Researcher: A loop tryptophan, with an arginine beside it, marks this site on a eukaryotic GTP-eEF1A C-terminal domain-containing protein.

The target is: MDFFLWGLKRGYVASNSKDDPAKVAASFTSQVVIMNHLGQIKNGYTPVLDCHTSHIAVKFSEILTKIDWRTGHEIEKEPKFLKNSEAAIINMTPTKPMVVEAYSAYPPLGRFAIRDMRQTVGVGVIKSVVKKDPSGAK

The starting nanobody is: QVQLVESGGALVQPGGSLRLSCAASGFPLSLFVVRWYRQAPGKEREWVAGMIPGGGTTSYEDSVKGRFTISRDDARNTVYLQMNSLKPEDTAVYYCNVWKVDDYWGQGTQVTVSS

Modelled complex:
Amino acid sequence: MDFFLWGLKRGYVASNSKDDPAKVAASFTSQVVIMNHLGQIKNGYTPVLDCHTSHIAVKFSEILTKIDWRTGHEIEKEPKFLKNSEAAIINMTPTKPMVVEAYSAYPPLGRFAIRDMRQTVGVGVIKSVVKKDPSGAK
Amino acid sequence: QVQLVESGGALVQPGGSLRLSCAASGFPLSLFVVRWYRQAPGKEREWVAGMIPGGGTTSYEDSVKGRFTISRDDARNTVYLQMNSLKPEDTAVYYCNVWKVDDYWGQGTQVTVSS
């Protein structure tokens, strides 16, 4: 329906590819810096991400790599937890339909704040996105 | 269009001070780790100082602790390095770096500490 109504005699430009179901992420991989968290962050942590206009809870499905933010060097693969002031590469799974892009491809959809209990606990940028397959193998 | 521009490098006497600036354009610094590196002639580029987003946590290479201070002004999209008690060993080209998906570097600014 969307394409047929687009541009029809209305004289307006309308299109928001962010609402296209084919653009919804199945998962995405992010570089994260934790900057205000009191405890340990482990796999399964599910804070809200503020990304563009989205406010969606996102699971940290797997903390892939702990990175030394000072030098960019890898410290540890598959760490058991993160603490405050640590950086990591994290695989993330949205809990609701969420449109995101790699930061390198489209910065406004590739950056986010991590929110927990009304506090910003970290920030991140998206390295890569796995899109949902609209044709879906069921 | 994404750019980092360092400035403030100069020739100074031992014991002197300098403030380096790095202006970013095309992206907001507030999301990223900011760092200063330096490279002396014939040597590898080495990390000097860094700061996480939010400005709470800083870290310094041991030889500059107590003499150098990194700071940032996210509203002006600029990071600074205040260098005090300069030594001849601090002579180098100083580079601003932002840790993103791909590292971004400035062009460098020359600091020379000599009598």
């Amino acid at each position: 329906m969307d394409f047929f109504l687009w541009g029809l005699k209305r004289g307006y430009v309308a299109s928001n590819s962010k609402d296209d179901p084919a653009k919804v992420a199945a998962s995405f991989t992010s570089q994260v810096v934790i900057m205000n968290h009191l405890g340990q962050i482990k796999n399964g942590y599910t804070p809200v991400l503020d990304c563009h206009t989205s406010h969606i809870a996102v699971k940290f499905s797997e903390i892939l790599t702990k990175i030394d933010w000072r030098t960019g060097h890898e410290i540890e693969k598959e760490p058991k937890f993160l603490k405050n002031s640590e950086a990591a590469i994290i695989n993330m799974t949205p809990t609701k339909p969420m449109v995101v892009e790699a930061y390198s491809a489209y910065p406004p959809l590739g950056r986010f704040a991590i929110r927990d209990m009304r506090q910003t606990v970290g920030v991140g940028v998206i390295k890569s996105v796995v899109k949902k397959d609209p044709s879906g193998a069921k | 269009q994404v750019q980092l521009v360092e400035s403030g490098g100069a020739l100074v006497q031992p014991g002197g001070s300098l403030r380096l600036s790095c202006a970013a354009s095309g992206f907001p610094l507030s999301l990223f780790v900011v760092r200063w590196y330096r490279q002396a002639p014939g040597k590898e580029r080495e990390w000097v100082a860094g700061m996480i987003p939010g400005g709470g946590t800083t870290s310094y290479e041991d030889s500059v602790k107590g003499r150098f201070t990194i700071s940032r002004d996210d509203a002006r999209n600029t990071v600074y390095l205040q260098m005090n008690s300069l030594k001849p060993e601090d002579t180098a080209v100083y580079y601003c770096n932002v840790w993103k998906v791909d590292d971004y570097w400035g062009q460098g600014t020359q600091v020379t500490v000599s009598s």

Modeller: Structures and effects alike are computed, not measured, with each effect judged by comparing scores of predicted interfaces. Each step mutates the template, the best binder so far. Numbering runs sequentially along each chain, without an antibody scheme.

Researcher: What happens with R35->D in CDR1 and K100->T in CDR3?

Modeller: The pair comes out far behind in the prediction. In the template, R35 hydrogen-bonds to the backbone of target W69 and R70, while K100 rests against target Y103. Aspartate cannot donate those bonds, a plausible cause, but the mutations come together and the variant cannot be placed reliably.

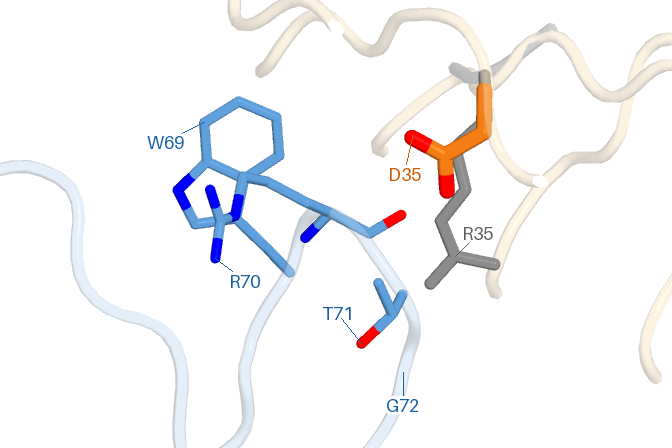
R35->D, overlaid on the template's pose near target W69 and R70, with the old side chain gray, the new orange and the target blue. Here and below, any dashes link polar atoms that lie close in one sampled model; the discussion ignores those that don't recur across predictions.

Researcher: And P28->W in CDR1?

Modeller: It scores about level, so the template stays. Proline only grazes target Y103 and R111, and the larger tryptophan finds no lasting contact.

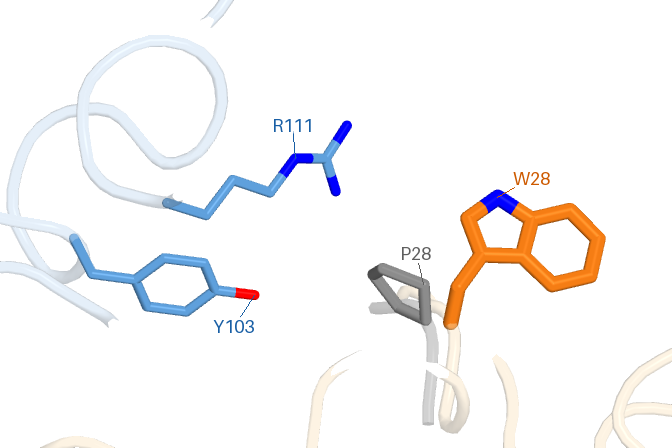
P28->W near target Y103 and R111.

Researcher: What about F27->E in CDR1 with V101->S in CDR3?

Modeller: The prediction hardly moves, and neither is kept. Unlike phenylalanine, glutamate hydrogen-bonds to target Y103 and forms a salt bridge with R111. Serine trades valine's packing against target V125 and K127 for a backbone hydrogen bond to K127. Gains and losses may cancel.

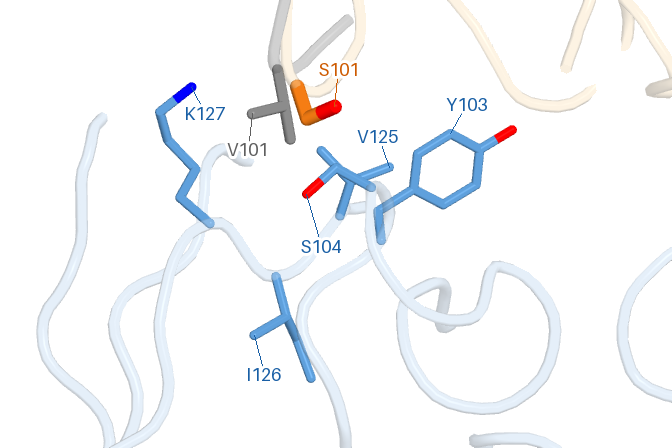
V101->S beside target V125 and K127.

Researcher: How do I52->V and T58->Y fare in CDR2?

Modeller: They underperform in silico. Valine retains isoleucine's contacts with target V33 and W69 but no longer reaches S85. Position 58 only skims target W69 either way, so the shortening at 52 seems the likelier cause.

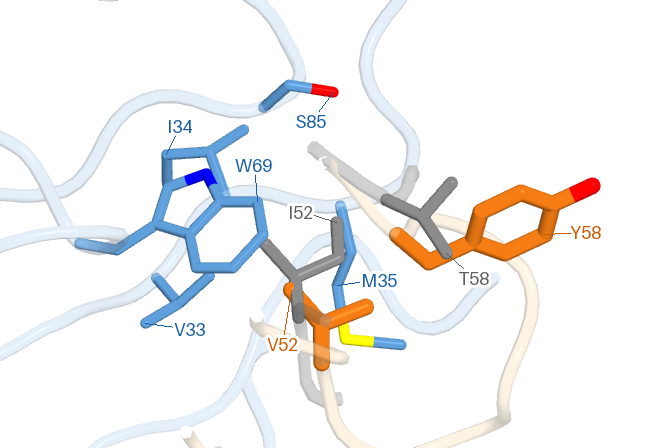
I52->V and T58->Y with target V33, W69 and S85.

Researcher: And L31->K in CDR1 with S59->N in CDR2?

Modeller: That makes a poorer predicted binder. Leucine's packing against target R111 disappears, perhaps because lysine avoids another positive charge. Asparagine keeps serine's contacts with target W69 and R70, though its own effect is not isolated.

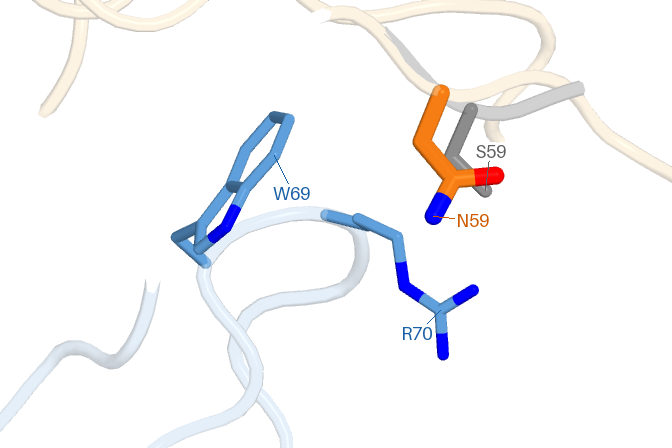
S59->N beside target W69 and R70.

Researcher: What does G54->L do in CDR2?

Modeller: The score is essentially unchanged, and glycine stays. Leucine turns a glancing contact with target M35 into packing against M35 and V123, so added contact alone need not help.

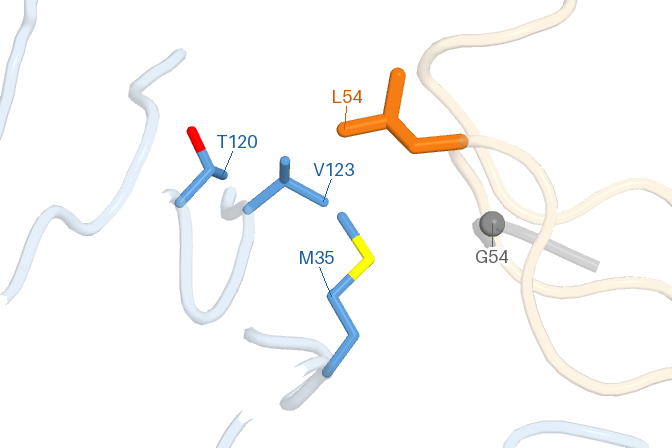
G54->L near target M35 and V123.

Researcher: Suppose CDR1 takes P28->L and L31->Y.

Modeller: This variant is predicted to bind more tightly and becomes the template. L28 settles against target R111, which proline only brushed. Y31 keeps the R111 contact and extends to target F112 and V123. A broad aromatic ring plausibly suits both the flat arginine group and its nonpolar neighbours, although either mutation could supply the gain.

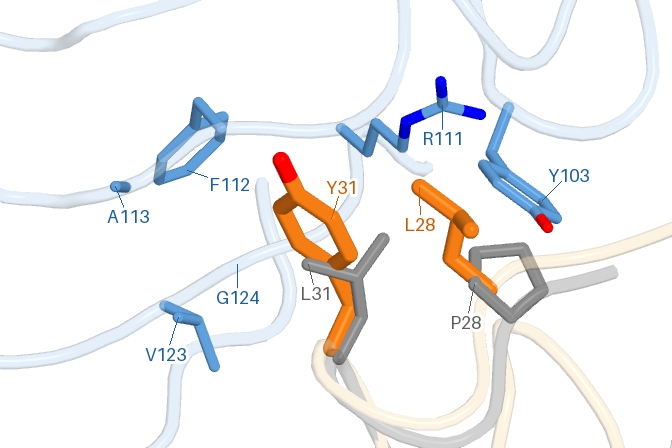
L31->Y and P28->L with target R111, F112 and V123.

Researcher: What comes of T57->I in CDR2?

Modeller: It is inferior by the score. Isoleucine still touches target S85 but lacks the hydroxyl that hydrogen-bonds to it, which probably explains the cost. Binder Y31 also loses contact with target V123.

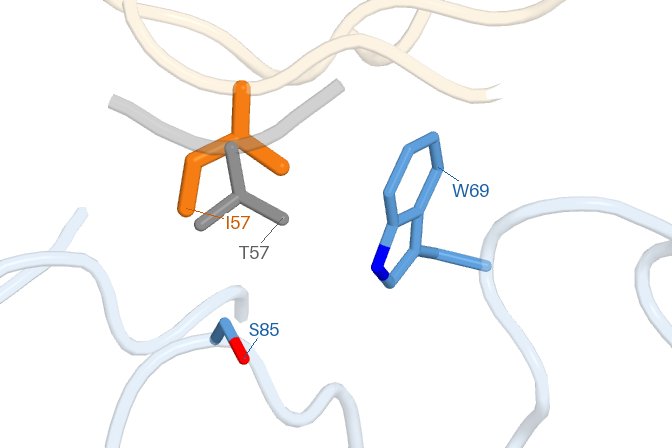
T57->I beside target W69 and S85.

Researcher: And P53->L, in the same loop?

Modeller: Predicted binding is much weaker. Proline sits against target V33 and V123, whereas leucine holds no stable contact, and binder I52 and T57 lose their packing against target S85. The rigid proline ring may shape the loop for its neighbours.

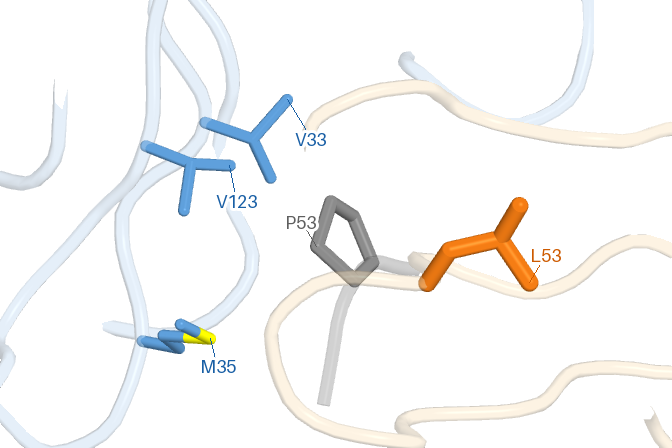
P53->L near target V33, M35 and V123.

Researcher: How does F32->Y in CDR1 compare?

Modeller: It comes out behind in the prediction. The added hydroxyl brings a hydrogen bond to target Y103, but the ring leaves target V125, and binder Y31 loses target F112 and V123. New polar contacts apparently do not repay the lost nonpolar packing.

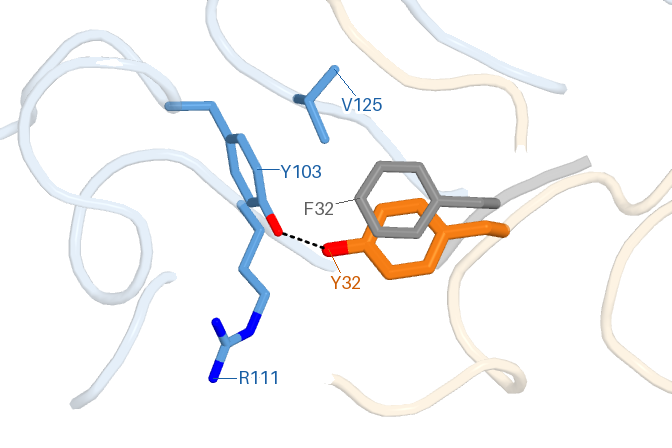
F32->Y with target Y103, R111 and V125.

Researcher: What about G50->V and I52->E in CDR2?

Modeller: They underperform badly in silico, with no dependable placement on the target. The template's I52 lies against target V33, M35, W69 and S85, a largely nonpolar patch where burying a charge should be costly. Valine might also crowd target W69, which G50 just brushes.

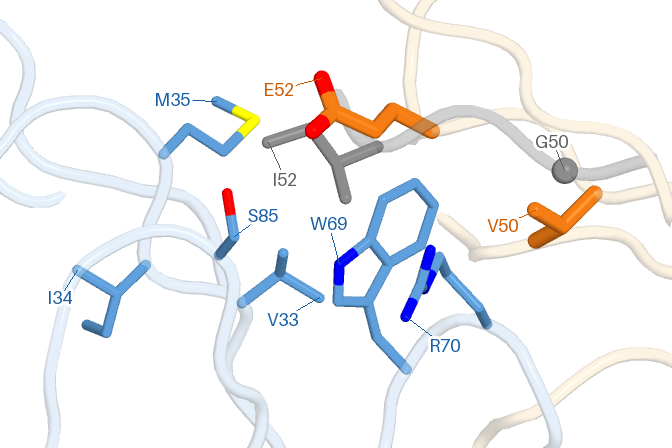
I52->E and G50->V with target V33, M35, W69 and S85.

Researcher: And K100->M in CDR3?

Modeller: It is superior by the score and joins the template. Lysine leans on target Y103; methionine instead lies against target Q31, V33 and V125, keeping the backbone hydrogen bond to Q31. A flexible, uncharged side chain seems to suit these valine-rich strands.

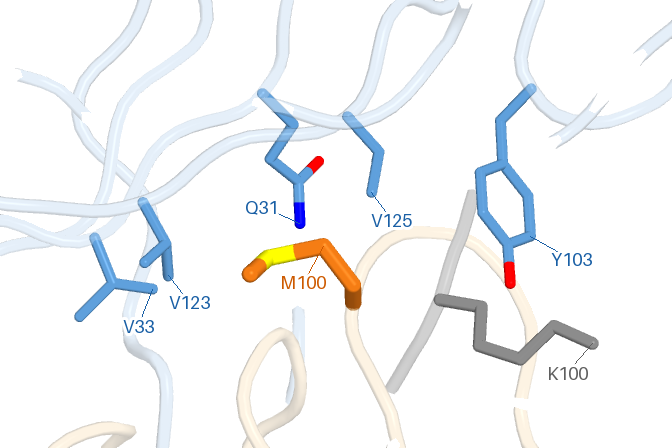
K100->M among target Q31, V33, Y103 and V125.

Researcher: What if a step combines the reversion L28->P with G54->L?

Modeller: The result is a poorer predicted binder. Proline still meets target R111 and leucine presses on target M35, but binder I52 loses M35 and binder M100 loses target V33. G54->L was neutral earlier, hinting that L28 matters, though the template has since changed.

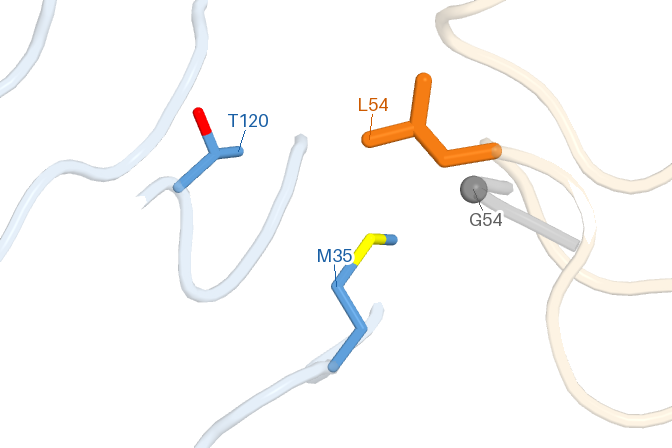
G54->L beside target M35 and T120.

Researcher: How about V34->A in CDR1 with S59->D in CDR2?

Modeller: Together they outperform the template in silico, and both carry forward. Aspartate preserves serine's packing against target W69 and R70 and adds a salt bridge to R70. That charge pairing is the likely benefit, but position 34, with no steady contact before or after, could act indirectly.

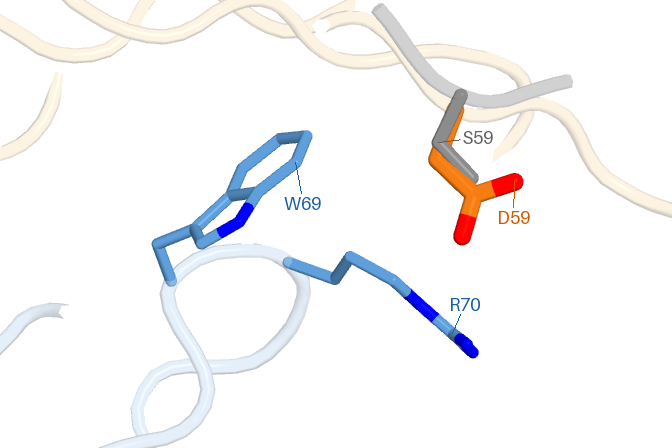
S59->D beside target W69 and R70.

Researcher: And Y31->R in CDR1 with D59->Q in CDR2?

Modeller: This pair is predicted to bind far more weakly. Arginine gives up tyrosine's packing and puts a positive charge near target R111. Glutamine replaces the salt bridge to target R70 with a hydrogen bond. Both changes plausibly hurt.

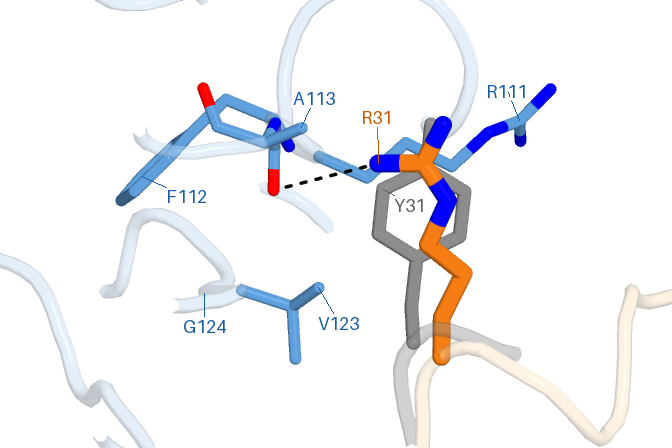
Y31->R near target R111, F112 and V123.

Researcher: Which design leads overall?

Modeller: The one carrying P28->L, L31->Y, V34->A, S59->D and K100->M. It comes out far ahead of the start in the prediction, with a confidently modelled interface.

Its sequence is: QVQLVESGGALVQPGGSLRLSCAASGFLLSYFVARWYRQAPGKEREWVAGMIPGGGTTDYEDSVKGRFTISRDDARNTVYLQMNSLKPEDTAVYYCNVWMVDDYWGQGTQVTVSS

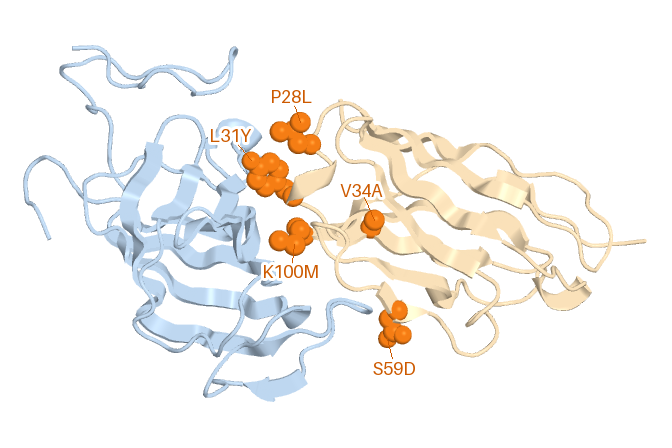
The final complex, with the target pale blue, the binder pale orange and side chains that differ from the start as orange spheres.

Researcher: What does this target want from a binder?

Modeller: Around the target's W69 and R70 loop, the predictions favor packing from binder V33, W47 and W99, backbone hydrogen bonds from R35, and probably an acidic residue at 59. Across the target's strands, they favor nonpolar binder residues: isoleucine at 52, proline at 53 and methionine at 100. Binder T57 supplies a hydroxyl for target S85, L28 and Y31 together cover target R111, and F32 meets target Y103.

They argue against replacing binder P53, removing the hydroxyl at 57 or adding one at 32. Paired mutations also suggest, less firmly, avoiding positive charge at 31, acids at 35 or 52, and a shorter side chain at 52.